Engineer: An arginine on one of this target's strands stands out, a positive charge in a site rich in acidic residues. The target is an HNH endonuclease, or possibly one domain of it, and the binder is a nanobody, numbered sequentially along its chain.

Target: MNKTNRHGLSRSVPADVKREVRQRCGFGCVICGFAFYEYEHFAPDYVDATEHDPKGMTLLCSQCNQKRARGRLSAHSVALANANPKCLERGFASEMFDFHSDPIEIVFAGVTFYNCKHLIVVNERPILSVEPSLGGDSPVMLSGIFCDSVGRETLYITENEWSVDADYWDVDCEGPRITIRSAPRQITLVLRLNSPKGIVIERIDMLFEGVRFIGNKDELKFSFDGIHWRKWIGCSVENCMIGIAISSSHVAANDSIYELEV

Starting nanobody: QVQLQESGGGLVQAGGSLRLSCAAAGRTFGDYVIGWFRQAPGKEREFVGTMRWRSGSTYYADSVKGRFIISRDNAKNTVYLQMNSLKPEDTAVYYCAADLYFARLTGEYDYWGQGTQVTVSS

Co-folded model of the target and the binder:
């Protein structure tokens, strides 16, 4: 069985080459902008390639890749799209969450939410919210926002469609995980799809409304000042209009919802 | 910071059409909501319609549904309000507003334009 092309090149693409291709393409298919794609040689095609040159590679979703395989999409057309990627043109890459459970299960680091309309609210701004779908045929509707550790917005959710800025440092969509990095080895979000039940935030390091959130699979903690922390370990929140409410007033004197040890 | 500037207001006869523009300057990225509001003399500010930037989803007040259309031009970072079949009761100062973060529970917008006058004569 042939595990290499005619020039001895392995199909395995080095991680640094993959990152360069993702960054140049805006984290989605260059034609349709879907954040569900494969790394594809186009100049030259893989069978003729002697190296994994990121300049001769691009991102194509499964549909566009099949069109290439069936002769319905030329390498020339891919090169044109690679020169002006859809995600860079529109400013973002996106895809849909698939929810069909009632209630959906949202695991936010060490905290699991069921039947909550607003999961975590900071200064009257929700991080995540769940609404019933109007229309009867649709699943529930998730909306939300995530930020990096300095408060820059990174991932948005609107009516179950998630999107990421095409000019962020790195967004990697591998398997069921979306991984957002602000720099080498600096993860700000790991979101795992758990379709059709919900989603799992496996890692988070964000600043939102002046509140620092740090979480992993076992715990979620937050701080107003980076020194005093409140945390939750392996608990659940159910049947609330607002699951967790945090006031991040710039003084502990305005602490009507949550208090932190100062 | 985002700065919003409305333009395109003026005087129009009933049954006519007018297109308002809302140009955004400064921070122009991310997913945000642009809302159109109007205020007639002696009345409270009234919701007209919204568009979510990335999805393009729109929602309209019942009083303008079917007559007003919100659209956008990505290259100019501009949102439009196409107003058709105008009535005298559409006379107002029209404002655009933006919410650059996930909407507050209170429904308040973070940034407002200065407004543009629309007058519909009988």
């Amino acid at each position: 069985m042939n595990k290499t092309n005619r020039h001895g090149l392995s199909r395995s693409v080095p991680a640094d080459v993959k990152r360069e291709v993702r960054q140049r393409c805006g984290f989605g298919c260059v034609i349709c902008g879907f954040a569900f794609y494969e790394y594809e040689h186009f100049a030259p095609d893989y069978v003729d390639a002697t190296e994994h040159d990121p300049k001769g590679m691009t991102l194509l979703c499964s549909q566009c890749n099949q069109k290439r395989a069936r002769g319905r999409l030329s390498a020339h057309s891919v090169a044109l799209a690679n020169a002006n990627p859809k995600c860079l043109e529109r400013g973002f890459a996106s895809e849909m969450f698939d929810f069909h459970s009632d209630p959906i299960e949202i695991v936010f680091a060490g905290v699991t939410f069921y039947n909550c309309k607003h999961l975590i609210v900071v200064n009257e701004r929700p991080i995540l919210s769940v609404e019933p779908s109007l229309g009867g045929d649709s699943p529930v509707m998730l909306s939300g926002i995530f930020c990096d550790s300095v408060g820059r917005e990174t991932l948005y959710i609107t009516e179950n469609e998630w999107s990421v800025d095409a000019d962020y440092w790195d967004v990697d969509c591998e398997g069921p995980r979306i991984t957002i990095r602000s720099a080498p080895r600096q993860i700000t979000l790991v979101l795992r799809l758990n379709s059709p039940k919900g989603i799992v935030i496996e890692r988070i390091d964000m600043l939102f409304e002046g509140v620092r959130f740090i979480g992993n699979k076992d715990e979620l903690k937050f701080s107003f000042d980076g020194i005093h922390w409140r945390k939750w370990i392996g608990c659940s929140v159910e049947n609330c209009m607002i699951g967790i409410a945090i006031s991040s007033s710039h003084v502990a004197a305005n602490d009507s919802i949550y208090e932190l040890e100062v | 910071q985002v700065q919003l500037q409305e333009s395109g207001g003026g005087l129009v006869q009933a049954g006519g059409s007018l297109r308002l523009s809302c140009a955004a300057a400064g921070r122009t990225f991310g997913d945000y909501v642009i809302g159109w509001f109007r205020q007639a003399p002696g009345k409270e500010r009234e919701f007209v319609g919204t568009m979510r930037w990335r999805s393009g989803s729109t929602y309209y007040a019942d009083s303008v549904k079917g007559r007003f259309i919100i659209s956008r031009d990505n290259a100019k970072n501009t949102v439009y309000l196409q107003m058709n079949s105008l009535k005298p009761e559409d006379t107002a100062v029209y404002y655009c507003a933006a919410d650059l973060y996930f909407a507050r529970l209170t429904g308040e917008y973070d940034y407002w334009g200065q407004g543009t006058q629309v007058t519909v004569s009988s």

Analyst: That arginine is the target's R125, which meets the binder's CDR3, while CDR1 and CDR2 lie against the target's Y156 and T158. Every structure and every effect on binding here is computed, not measured.

Engineer: Does R to L at binder position 104 help or hurt?

Analyst: It hurts badly, by prediction. This CDR3 arginine lies against the target's R125, so removing a like charge looks attractive, but the leucine variant has no reliable pose. A long polar side chain may suit this charged surface better than a greasy one.

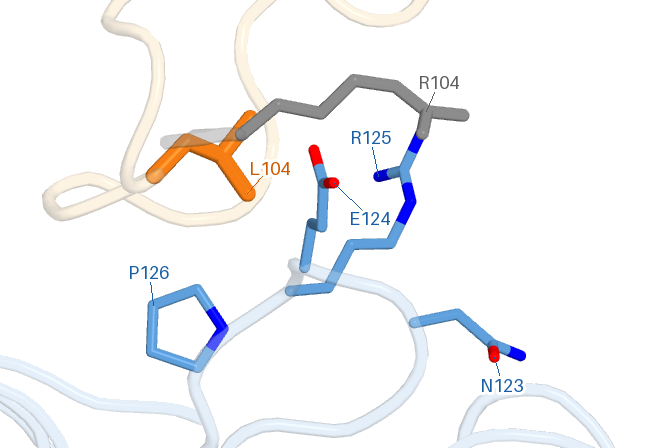
R to L at position 104 near the target's E124 and R125, with the old side chain gray, the new one orange and target residues blue. Each close-up shows one of several predicted models, with close polar atoms joined by dashes; some don't hold up in repeat predictions, and the text doesn't count them.

Engineer: Up, down, or flat: predicted binding after D to M at position 31?

Analyst: Flat. In CDR1, D31 touches the target's Y156 and hydrogen-bonds to its T158, whereas methionine finds no lasting partner. The pose shifts, and a salt bridge to the target's D165 passes from the binder's R54 to its R27, which may offset the loss. We keep the starting design.

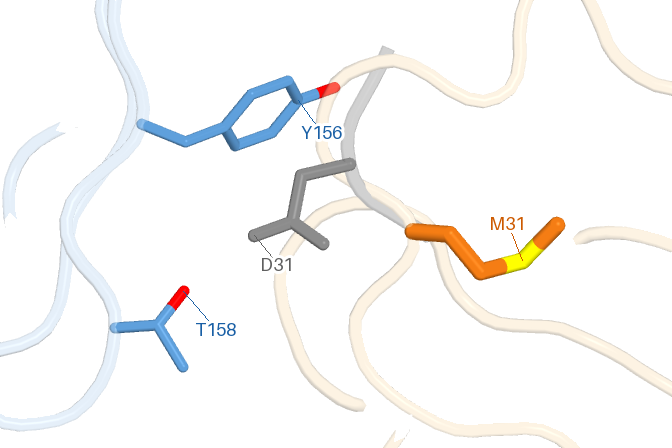
D to M at position 31, with the target's Y156 and T158.

Engineer: Is R to H at position 54 likely to harm binding?

Analyst: Yes, likely very harmful. From CDR2, R54 rests on the target's F92 and Y156, hydrogen-bonds to S163 and forms a salt bridge with D165. Histidine is shorter and mostly uncharged, so it probably cannot do all that, and no dependable pose emerges.

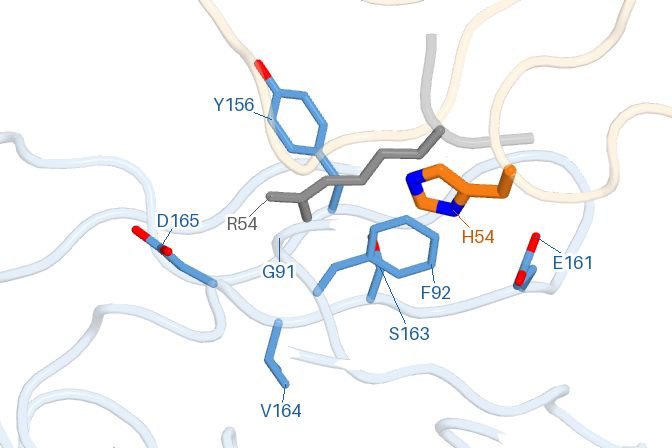
R to H at position 54, with the target's F92, Y156, S163 and D165.

Engineer: Summarise the consequence of F to W at position 102 together with L to V at position 105.

Analyst: Reduced predicted binding. In CDR3, F102 sits on the target's P126, S143 and G144. L105 covers the target's H118, V121, E124 and P126, with a backbone hydrogen bond to E124. The variant's placement is uncertain. Tryptophan may be too big or valine too short, but the effects cannot be separated.

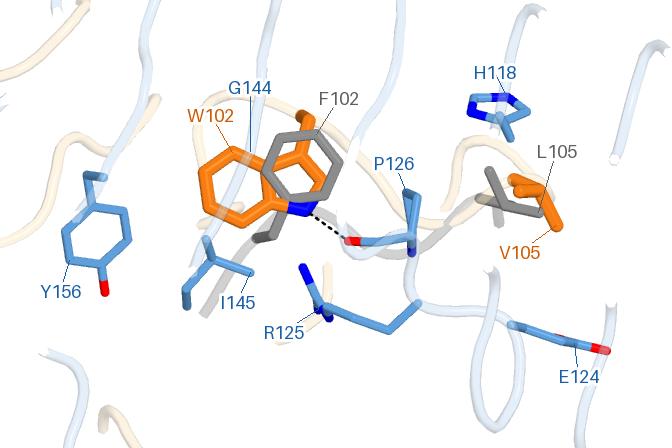
F to W at position 102 and L to V at position 105, with the target's H118, E124, P126 and G144.

Engineer: Does R to Y at position 54 help or hurt?

Analyst: It is predicted to hurt greatly, and leaves no trustworthy pose. Tyrosine could in principle stack on the target's F92 and donate a hydrogen bond, but it has no positive charge for D165.

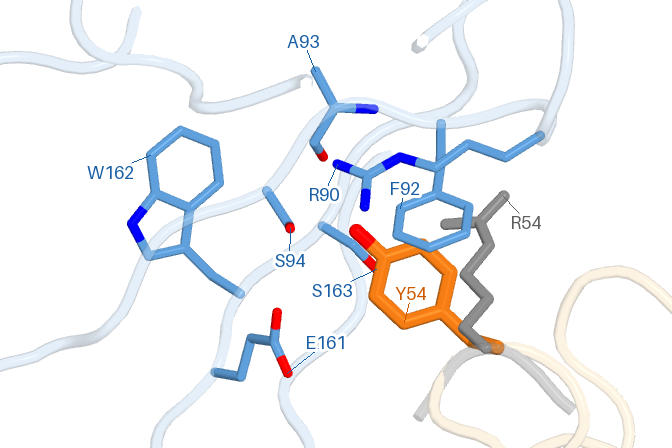
R to Y at position 54, laid onto the earlier design's pose, with the target's F92, E161 and S163.

Engineer: Is predicted binding up, down, or flat after D to I at position 31?

Analyst: Down, with no settled pose. Isoleucine cannot make aspartate's hydrogen bond to the target's T158, but neither can methionine, which is tolerated. The difference may be isoleucine's stiff, branched shape.

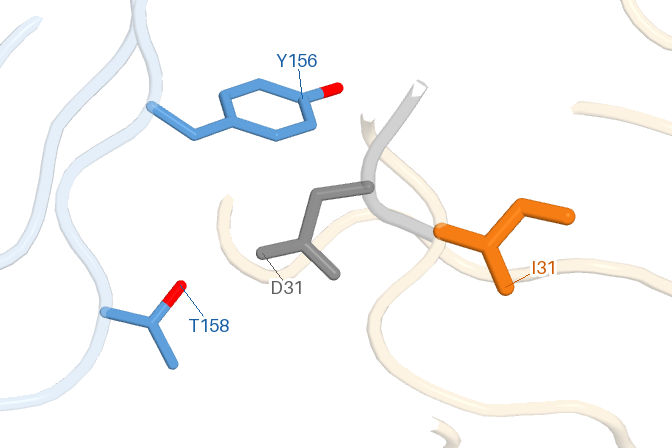
D to I at position 31, with the target's Y156 and T158.

Engineer: Is R to N at position 52 likely to be harmful?

Analyst: Yes, likely severely so. This CDR2 arginine only leans on the target's T158, yet the asparagine variant cannot be placed reliably. That contact alone does not explain so large a drop.

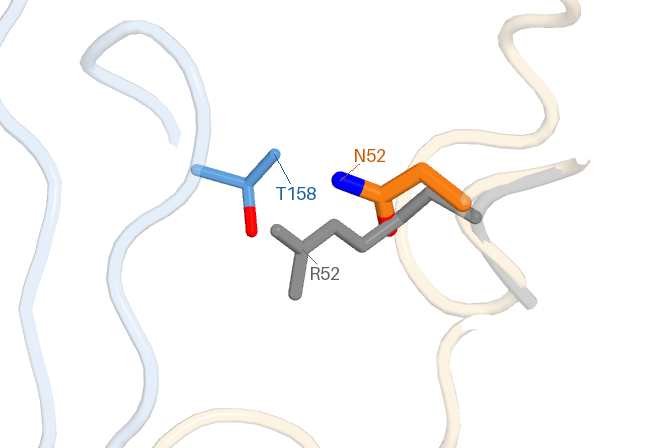
R to N at position 52, laid onto the earlier design's pose, with the target's T158.

Engineer: What does R to L at position 54 mean for binding?

Analyst: Greatly reduced binding is predicted, again without a clear pose. Leucine could offer grease to the target's F92 and Y156, but nothing to S163 or D165. With histidine and tyrosine also faring badly, reach and positive charge seem to matter here.

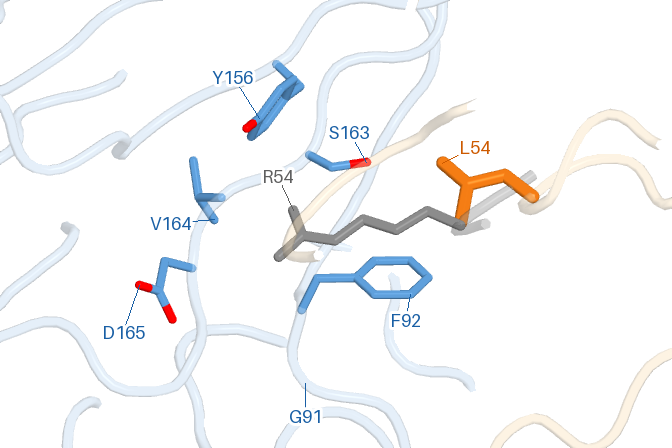
R to L at position 54, with the target's F92, Y156, S163 and D165.

Engineer: Does R to T at position 52 help or hurt?

Analyst: It hurts heavily in the prediction, and the pose is unresolved. Like asparagine, threonine is short and neutral. The target's T158 has acidic neighbours, E159 and E161, which may favor a long positive side chain.

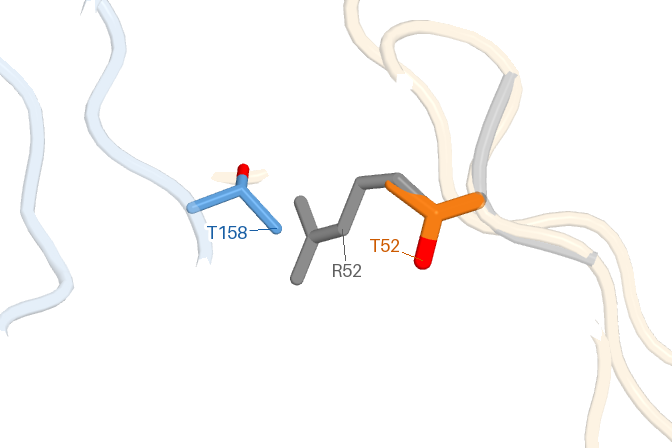
R to T at position 52, laid onto the earlier design's pose, with the target's T158.

Engineer: Up, down, or flat after L to Y at position 100?

Analyst: Predicted binding is up. The CDR3 leucine only grazes the target's E153. Tyrosine fits against the target's R125, I145, E153 and Y156 and hydrogen-bonds to E153, so a ring with a polar tip seems to suit this mixed surface. The binder's Y101 also trades R125 for the target's T158 and a hydrogen bond to E159. This becomes the best design so far.

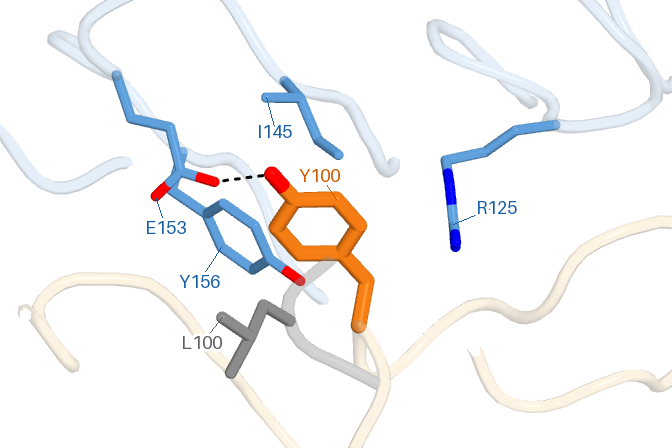
L to Y at position 100, with the old binder laid onto the new pose and the target's R125, I145, E153 and Y156.

Engineer: On that design, is F to L at position 102 likely to be harmful?

Analyst: No, likely beneficial. Both residues touch the target's P126 and G144 and make a backbone hydrogen bond to R125. Leucine gives up the target's I145 and Y156 for L128, S129 and S143, and the binder's Y100 also leaves Y156. The smaller side chain may settle more easily against these strands. We carry it forward alongside Y100.

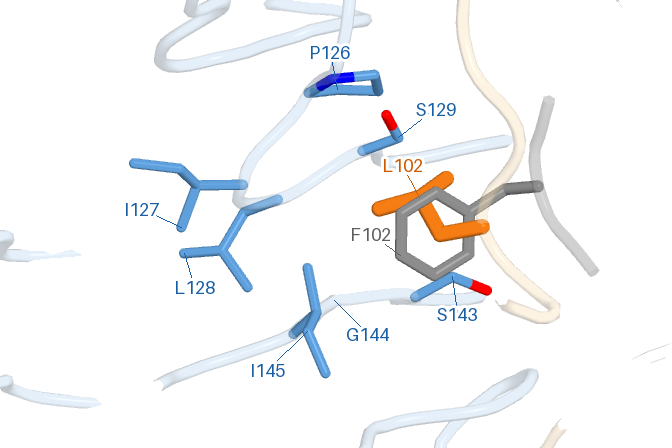
F to L at position 102, with the target's P126, L128, S129, S143 and G144.

Engineer: Summarise the consequence of L to Y at position 102.

Analyst: Sharply reduced predicted binding. Tyrosine keeps only the target's P126, losing leucine's other packing and the backbone hydrogen bond, and the binder's Y101 lets go of the target's E159. Since phenylalanine is workable, the added hydroxyl may be what this spot cannot accommodate.

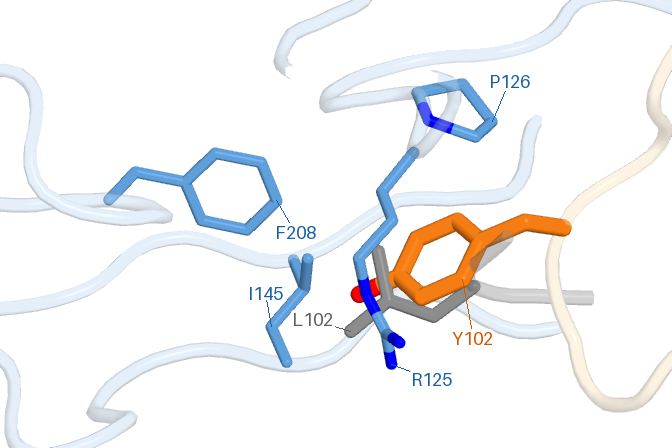
L to Y at position 102, with the old binder laid onto the new pose and the target's R125, P126, I145 and F208.

Engineer: Does G to I at position 30, paired with Y to I at position 101, help or hurt?

Analyst: The pair is predicted to hurt a great deal. In CDR1, G30 just brushes the target's Y156, and isoleucine there reaches F92. But I101 scarcely meets the target's T158 and lacks tyrosine's hydrogen bond to E159. The binder's R54 also loses its salt bridge. Removing the tyrosine is a plausible cause, though neither mutation appears alone.

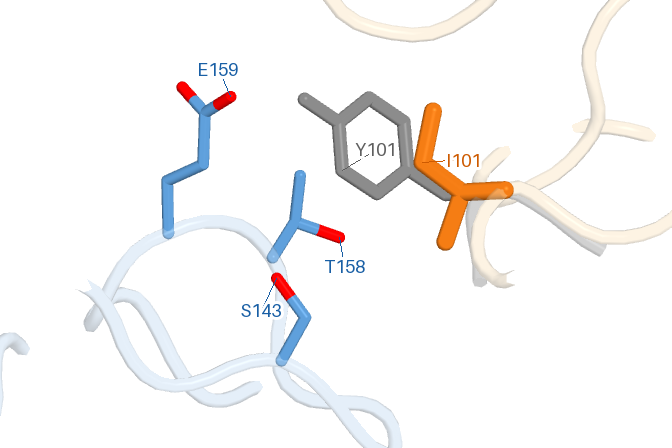
Y to I at position 101, with the target's S143, T158 and E159.

Engineer: Up, down, or flat after D to G at position 110?

Analyst: Flat, as modelled. In CDR3, D110 forms a salt bridge with the target's R125 but also sits near its negative E209. Glycine keeps no stable contact, so lost attraction and relieved repulsion may cancel. The aspartate stays.

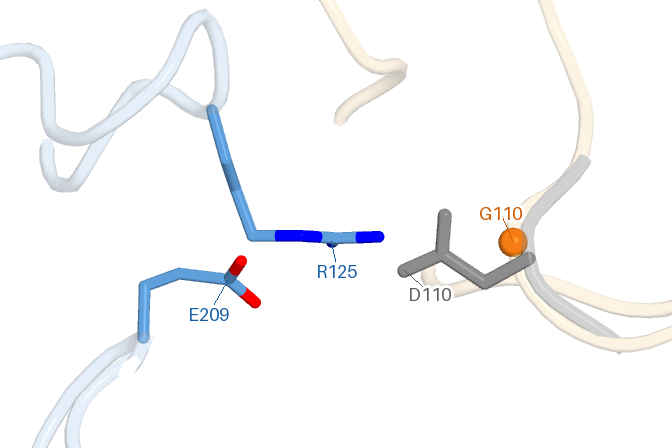
D to G at position 110, with the target's R125 and E209.

Engineer: Is R to K at position 54, with Y to L at position 100, likely to be harmful?

Analyst: Yes, likely harmful. Lysine keeps the target's F92 and S163 but misses the D165 salt bridge. Leucine keeps R125 but loses I145 and E153, and new packing by the binder's F29 apparently does not compensate. Undoing the earlier gain at position 100 could explain the drop, so lysine's own cost is unclear.

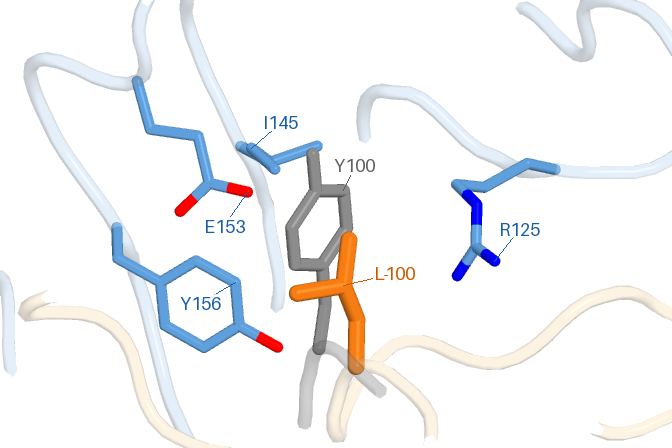
Y to L at position 100, with the target's R125, I145, E153 and Y156.

Engineer: Summarise the consequence of Y to W at position 32 together with A to V at position 103.

Analyst: Enhanced predicted binding. In CDR1, tryptophan stays on the target's Y156 but drops tyrosine's hydrogen bond to E153. In CDR3, valine skims the target's R125 and P126, as alanine does. Elsewhere, the binder's R52 gains a salt bridge with the target's E161, and Y100 regains Y156, though L102 leaves L128 and S129. The larger residues may adjust how the loops sit, but neither can be credited alone. Both join the best design so far.

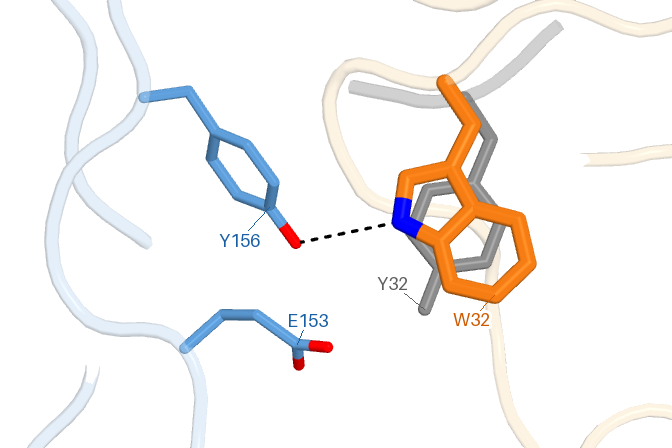
Y to W at position 32, with the target's E153 and Y156.

Engineer: Does L to N at position 105 help or hurt?

Analyst: It is expected to hurt badly. Leucine lies on the target's H118 and P126 with its backbone bonded to E124, while asparagine holds nothing steadily. The binder's R52 and Y100 also lose their links to the target's E161 and E153. Hydrophobic packing probably pins this stretch of CDR3 in place.

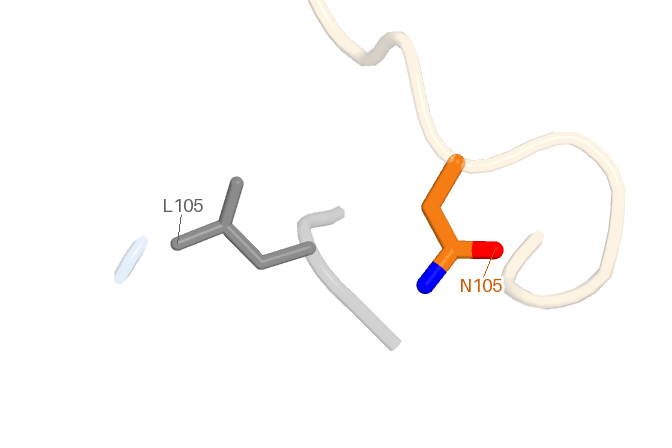
L to N at position 105, with the old binder laid onto the new pose and no target residue near enough to draw.

Engineer: Which design comes out best overall?

Analyst: The one with Y to W at position 32, L to Y at position 100, F to L at position 102 and A to V at position 103. It is predicted to bind far better than the start, with a confidently modelled interface.

Its sequence: QVQLQESGGGLVQAGGSLRLSCAAAGRTFGDWVIGWFRQAPGKEREFVGTMRWRSGSTYYADSVKGRFIISRDNAKNTVYLQMNSLKPEDTAVYYCAADYYLVRLTGEYDYWGQGTQVTVSS

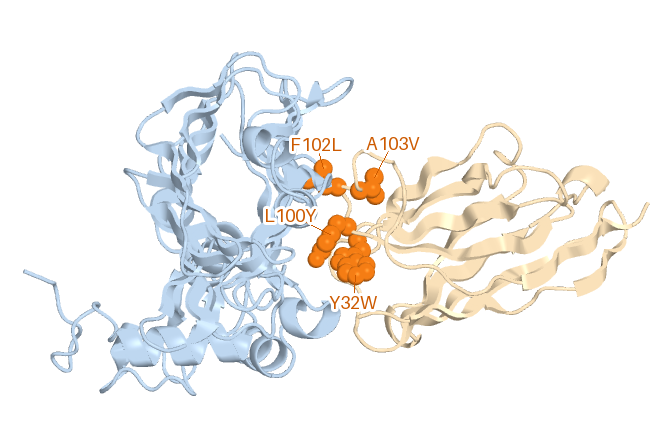
The final complex, with the target pale blue, the binder pale orange and side chains that differ from the start as orange spheres.

Engineer: So what does this target want from a binder?

Analyst: The predictions favor arginines at binder positions 52 and 54, reaching the target's E161 and D165, and another at 104, which ends up paired with the target's E209 despite lying beside R125. They favor tyrosine at 100, and probably at 101, to combine packing with hydrogen bonds to the target's E153 and E159. Leucines suit 102 and 105, flanking the target's P126 while their backbones bond to R125 and E124. Tryptophan at 32 and valine at 103 are supported only as a pair.

Positions 31 and 110 look more forgiving, although isoleucine at 31 fares poorly. The predictions argue against neutral replacements for those arginines, tyrosine at 102 and a small polar residue at 105.